# Substitutions in a minibinder against a Thermotogota anti-sigma factor antagonist

Target sequence: MLKVNEENGWSIVHMQDELDMSNSNQFKEEVIRVLIENGKTHVALDFSSLEYIDSSGLGTVVSLHKRCKMNGGKLVIFGISQTLLKLFKLTSLDKALNLYEHKEAVFGSGKQ

Starting binder: SEEIEKKREELLKELNEVLGPIPEGGKKEEVTLEEKLKAVKVILKFSDFFLSYFIDEGLDYFEKLVDIMEKHGISEVYDKAIQ

Computed backbone of the complex, before any changes:
């Protein structure tokens, strides 16, 4: 079950502690069905509670990023830990994804 | 473009050289740890190139590379390398 808050035109999805092969496809399908297919194409993933992500989870985040963009929206990530930021840099995904340490930066970047 | 196509072909060639052909009948010998480590290095190198210079194509290829890693049994080595 997605934990979602609507704020300032964003659907904020509060991540659990892990996103991996065991749950990443279900998470992706839920975001698409619950948010994107209902016209909620500005999605912010709250990584504050996320402790672990693997290649399956990364693939899901990339898929959702592309889906939001294709539908005229945007995917952003905030609250990312230093450990996970290092992982995104090692995979070079930091160059393509919209990563923020804090929620406040999201509202300034996406409201145009 | 032509540069993106050349780089994609280089990636596939390097992966095939490390992993070898996948038999249709499923009699593939197990990929060794050394081969998996080499494949991970190739994947990270090309991910860095595409995501640095051709972001949209890089994201498309990243998704395909995740699928390839799962199918060749290299996801666990990749996941450990990025942790």
């Amino acid at each position: 079950m997605l934990k979602v808050n609507e704020e300032n035109g964003w659907s904020i999805v509060h991540m659990q502690d892990e996103l991996d092969m065991s749950n990443s496809n279900q998470f992706k399908e839920e975001v698409i069905r619950v948010l994107i297919e209902n016209g909620k194409t500005h999605v912010a993933l709250d990584f504050s509670s996320l402790e672990y992500i693997d290649s399956s989870g990364l693939g899901t985040v990339v898929s959702l990023h592309k889906r939001c963009k294709m539908n005229g929206g945007k995917l952003v990530i905030f609250g990312i830990s230093q450990t996970l930021l290092k992982l995104f840099k090692l995979t070079s995904l930091d160059k393509a994804l919209n990563l923020y340490e804090h929620k406040e930066a999201v509202f300034g970047s996406g409201k145009q | 473009s032509e540069e993106i196509e050349k780089k994609r072909e280089e990636l596939l060639k390097e992966l095939n050289e490390v992993l070898g052909p996948i038999p249709e009948g499923g009699k593939k010998e197990e990929v060794t740890l050394e081969e998996k480590l080499k494949a991970v290095k190739v994947i990270l190198k090309f991910s860095d190139f595409f995501l640095s210079y051709f972001i949209d194509e890089g994201l498309d290829y990243f998704e395909k590379l995740v699928d390839i890693m799962e199918k060749h049994g290299i996801s666990e080595v990749y996941d450990k390398a990025i942790q």

All structures and binding outcomes here are computed predictions, not laboratory measurements.

## D79N

The first candidate carries D79N, which appears in the model to leave binding unaffected. In binder helix 4, Asn79 keeps the aspartate's hydrogen bonds to target Ser55 and removes a negative charge beside target Asp54. Relieving that repulsion brings no clear benefit, and the parent sequence stays.

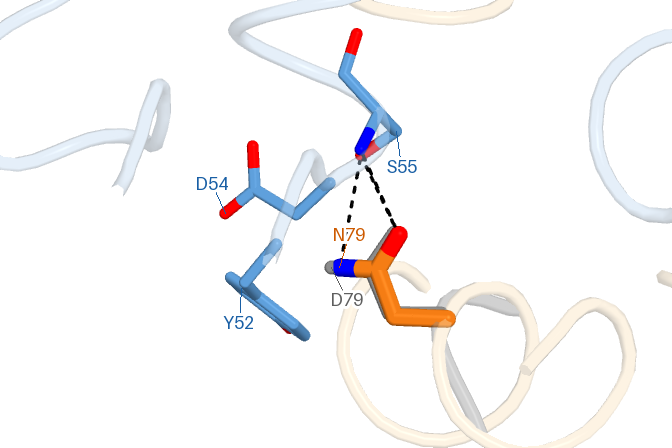
D79N near target Tyr52, Asp54 and Ser55, with the old side chain gray, the new one orange and target residues blue. The close-ups each come from a single predicted structure, whose polar contacts are dashed; the discussion ignores those that don't recur across predictions.

## S52Q/F62V/D79Q

The binding prediction for S52Q/F62V/D79Q is a large loss. No reliable complex emerges, so the new contacts are unknown. Valine may leave a cavity where binder Phe62 meets target Leu58, Val62 and Leu93, but the two longer glutamines could also contribute.

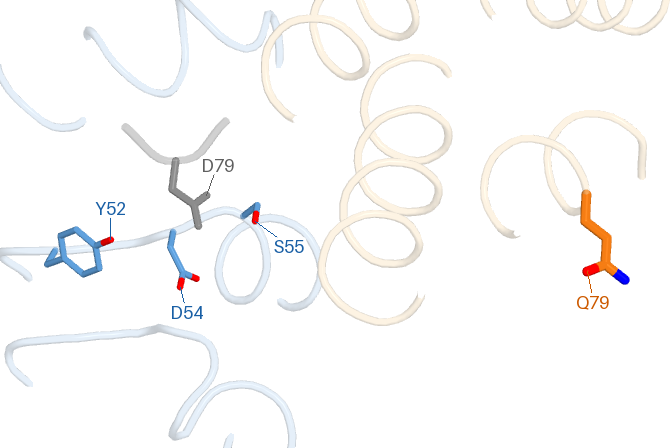
D79Q near target Asp54 and Ser55, overlaid on the parent's pose.

## L59I/A81M/I82F

With L59I/A81M/I82F introduced, predicted affinity falls sharply. Binder Ile59, in helix 3, adds target His65 and Lys66 to the leucine's partners, Val62 and Ala96. Binder Phe82 adds target Leu90, while Met81 finds no stable partner. Meanwhile, binder Glu63 and Gln83 lose packing, so the new shapes may disturb their neighbors.

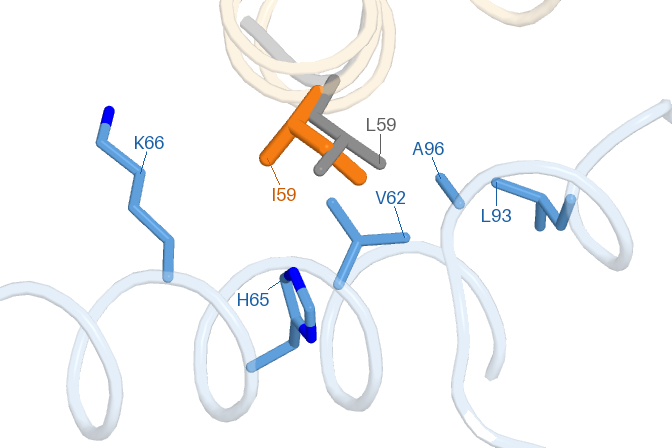
L59I among target Val62, His65, Lys66 and Ala96.

## D60W/E63D/D79K

The next candidate, D60W/E63D/D79K, is modeled to impair binding severely. Its placement is too uncertain to assign contacts. In the parent sequence, Asp60 and Glu63 both form salt bridges with target Lys66. Tryptophan cannot do so and aspartate has less reach, though Lys79 may share responsibility.

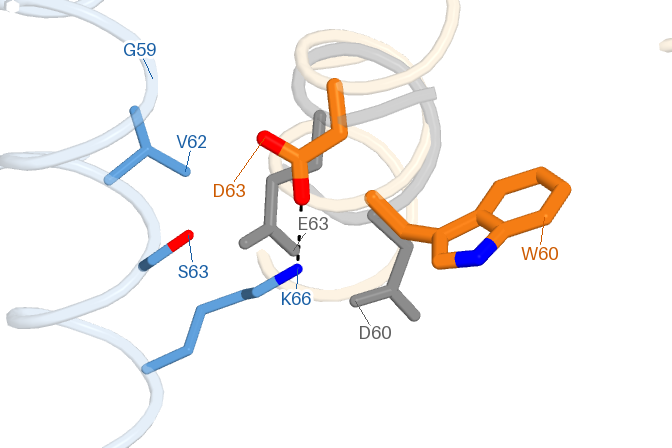
E63D and D60W near target Ser63 and Lys66.

## E63T/D79N/I82M

For E63T/D79N/I82M, the computed result is a large loss. Binder Thr63 hydrogen-bonds to target Lys66 but gives up the salt bridge and the hydrogen bond to target Ser63. Binder Met82 reaches target Leu90, while Gln83 loses target Tyr52 and Ile53. Since D79N alone is neutral, the other substitutions are the likelier causes.

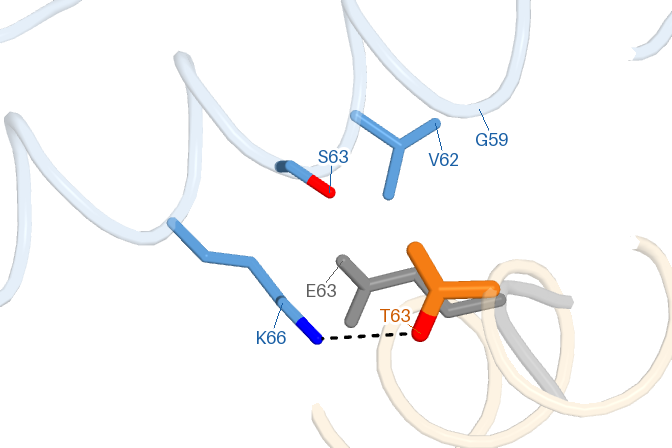
E63T beside target Val62, Ser63 and Lys66.

## L44I/L59V/E70Q

Under L44I/L59V/E70Q, predicted affinity holds steady. Binder Val59 trades target Val62 and Ala96 for His65 and Lys66. Binder Gln70 preserves the hydrogen bond to target Ser56, suggesting that charge is dispensable there, and binder position 44 remains peripheral. The parent sequence is retained.

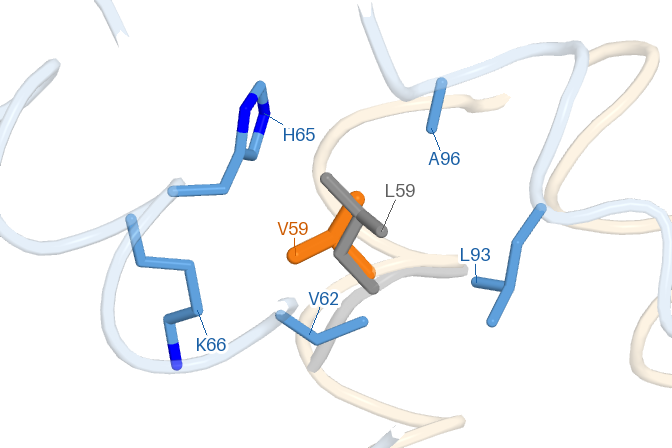
L59V near target Val62, His65, Lys66 and Ala96.

## I55M/L59D/D79K

In the model, I55M/L59D/D79K greatly weakens binding. No dependable arrangement is found. Aspartate replaces a binder leucine lying against nonpolar target Val62 and Ala96, a plausible penalty that cannot be separated from the effects of Met55 and Lys79.

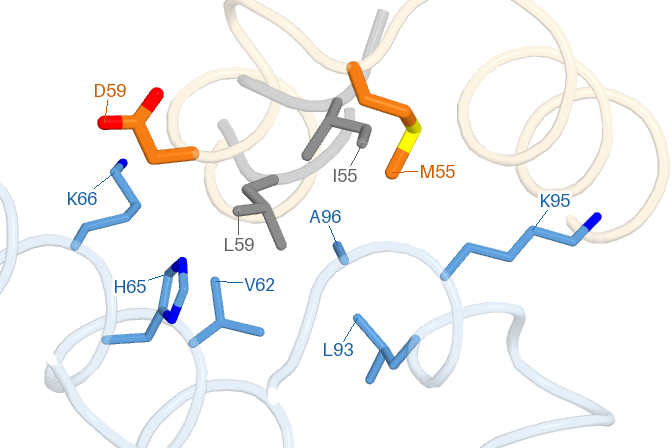
L59D and I55M near target Val62 and Ala96, overlaid on the parent's pose.

## L51E

The prediction for L51E is a large loss. Leu51, in binder helix 2, rests against target Ser92 and Leu93, whereas glutamate keeps only Ser92. The likely cost is exchanging hydrophobic packing for a charge that prefers water.

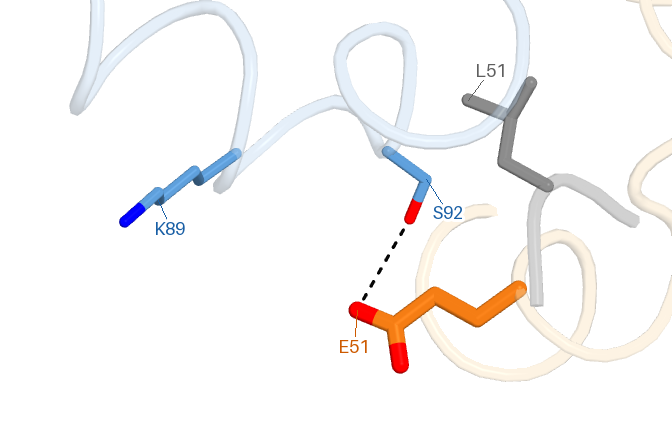
L51E near target Lys89 and Ser92, with the old binder overlaid on the new pose.

## S47N

With S47N, predicted affinity rises. Both serine and asparagine at this helix 2 position of the binder only graze target Thr91 and Ser92, so the contacts do not explain the gain. This candidate becomes the parent sequence.

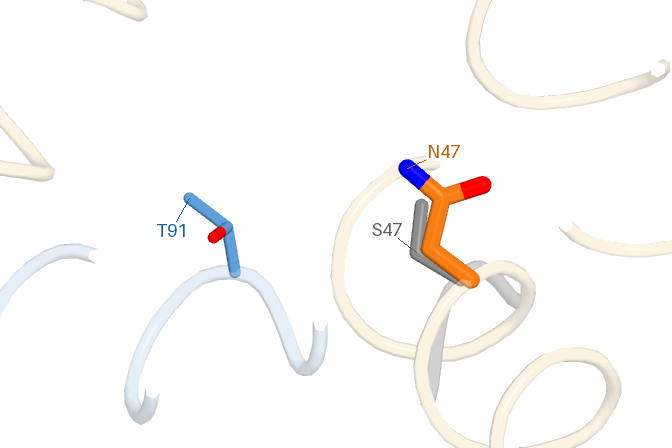
S47N beside target Thr91.

## L59E

Modeling L59E suggests that it strongly impairs binding. Binder Glu59 gains a hydrogen bond to target His65 and a salt bridge to target Lys69, but loses target Ala96. The polar gains probably cannot repay the cost of stripping water from a carboxylate in a partly hydrophobic site.

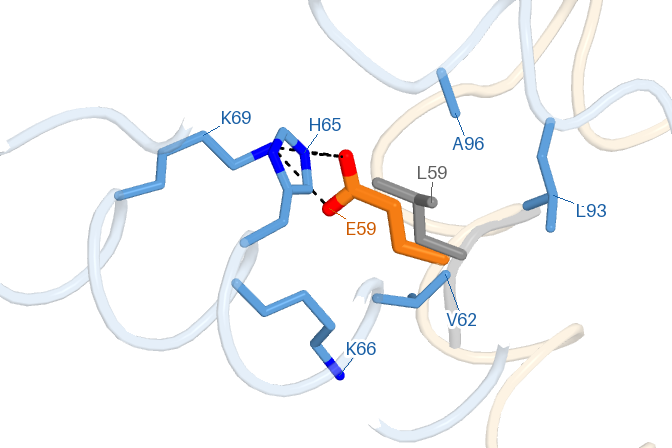
L59E among target Val62, His65, Lys69 and Ala96.

## P23V/L59F/D79N

The computed outcome for P23V/L59F/D79N is a gain. Binder Phe59 keeps target Val62, Lys66 and Ala96 and adds His65 and Leu97, although binder Ile55 loses target Ala96. Binder Asn79 preserves the bonds to target Ser55, and Val23, in helix 1, has no lasting target contact.

The ring's wider coverage is a plausible explanation, but L59F is never tested alone. All three substitutions join S47N in the parent sequence.

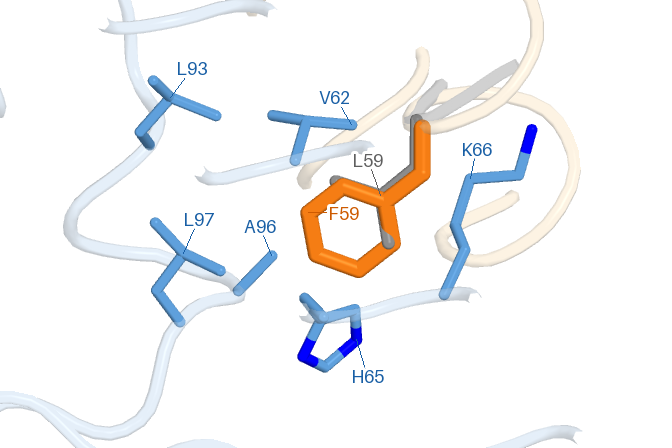
L59F among target Val62, His65, Lys66, Ala96 and Leu97.

## Y78N

Once Y78N is introduced, predicted affinity falls. Tyr78, in binder helix 4, lies against target Ser55, which the smaller asparagine scarcely reaches. Binder Val66 also loses that serine. The ring's bulk seems to help cover this part of the target.

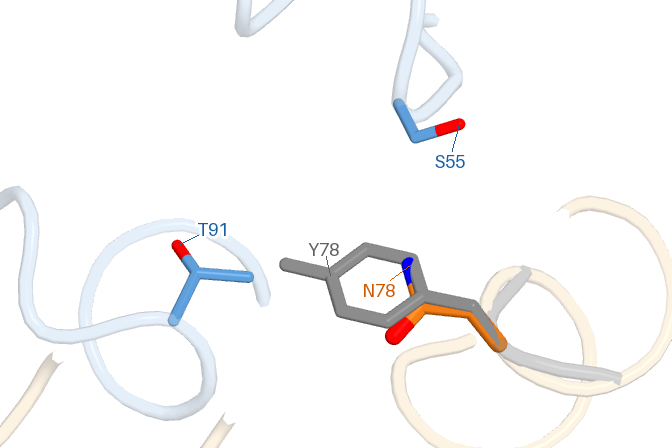
Y78N near target Ser55 and Thr91.

## N47D

N47D appears in the model to leave binding unchanged. Like asparagine, binder Asp47 only brushes target Thr91 and Ser92, so this edge position seems to tolerate a negative charge. The parent sequence keeps Asn47.

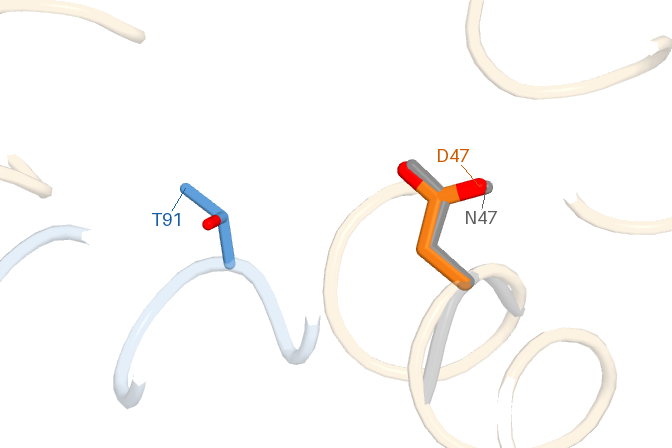
N47D beside target Thr91.

## S52H/F62D/E70D

The forecast for S52H/F62D/E70D is a large loss. The complex cannot be modeled reliably. Binder Phe62 sits among target Leu58, Val62, Thr91 and Leu93, a largely nonpolar setting ill suited to aspartate. Changes to binder Ser52, bonded to target Lys95, and Glu70, now against target Met21, may also matter.

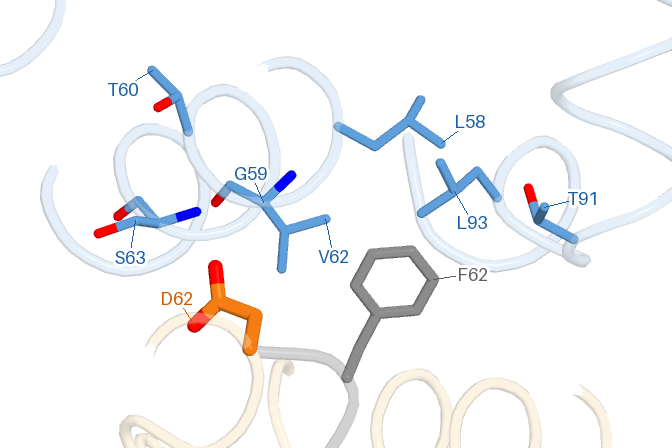
F62D among target Leu58, Val62, Thr91 and Leu93.

## S52P

With S52P in place, predicted affinity stays level. Binder Pro52 replaces the hydrogen bond to target Lys95 with simple packing, suggesting that the bond is not essential. The substitution is not carried forward.

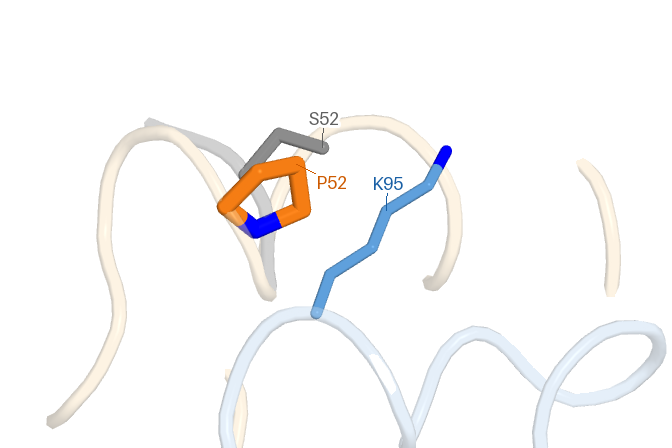
S52P beside target Lys95.

## I82L

I82L is modeled as having little effect on binding. Binder Leu82 meets target Leu87 and Thr91 just as isoleucine does, which may be why it is tolerated even though binder Gln83 loses target Tyr52 and Ile53. The parent sequence keeps Ile82.

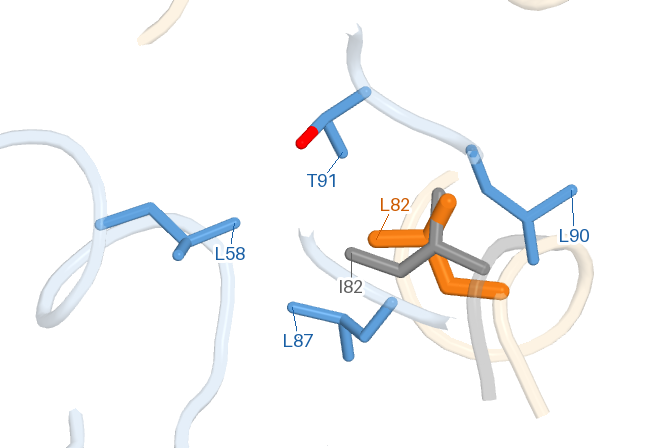
I82L near target Leu87, Leu90 and Thr91.

## P23V/S47N/L59F/D79N and what the target favors

The best design overall carries P23V/S47N/L59F/D79N. It is predicted to bind far better than the starting binder, with a confidently modeled interface.

Final binder: SEEIEKKREELLKELNEVLGPIVEGGKKEEVTLEEKLKAVKVILKFNDFFLSYFIDEGFDYFEKLVDIMEKHGISEVYNKAIQ

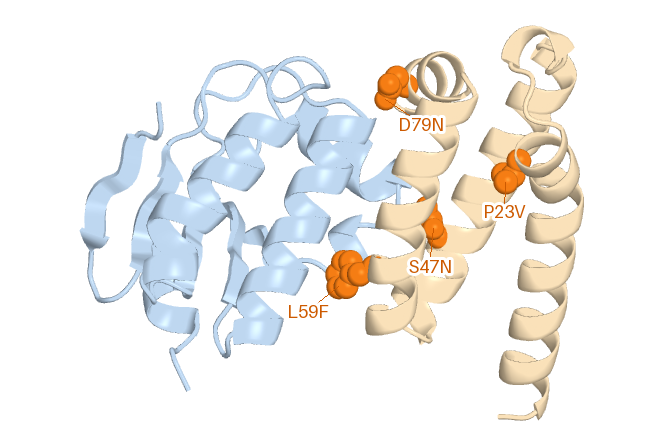
The final complex, with the target pale blue, the binder pale orange and side chains that differ from the start as orange spheres.

The predictions favor a hydrophobic center, with binder Leu51 against target Leu93 and binder Phe62 against target Leu58, Val62 and Leu93. Binder position 59 suits a nonpolar side chain, with phenylalanine reaching target Leu97 in the best design. In binder helix 4, they favor the bulk of Tyr78 against target Ser55, and either isoleucine or leucine at position 82 against target Leu87.

Around this center, the best design pairs binder Asp48 with target Lys95, Asp56 with target Lys69, and Asp60 and Glu63 with target Lys66, although none of these salt bridges is tested alone. Binder position 79 accepts aspartate or asparagine for bonding to target Ser55, and position 47 fares better with asparagine than serine, with aspartate a comparable alternative.

The predictions argue most clearly against glutamate at binder positions 51 and 59 and against shrinking Tyr78 to asparagine. Replacing Phe62 or shortening Glu63 also looks risky, though that evidence comes only from combined substitutions.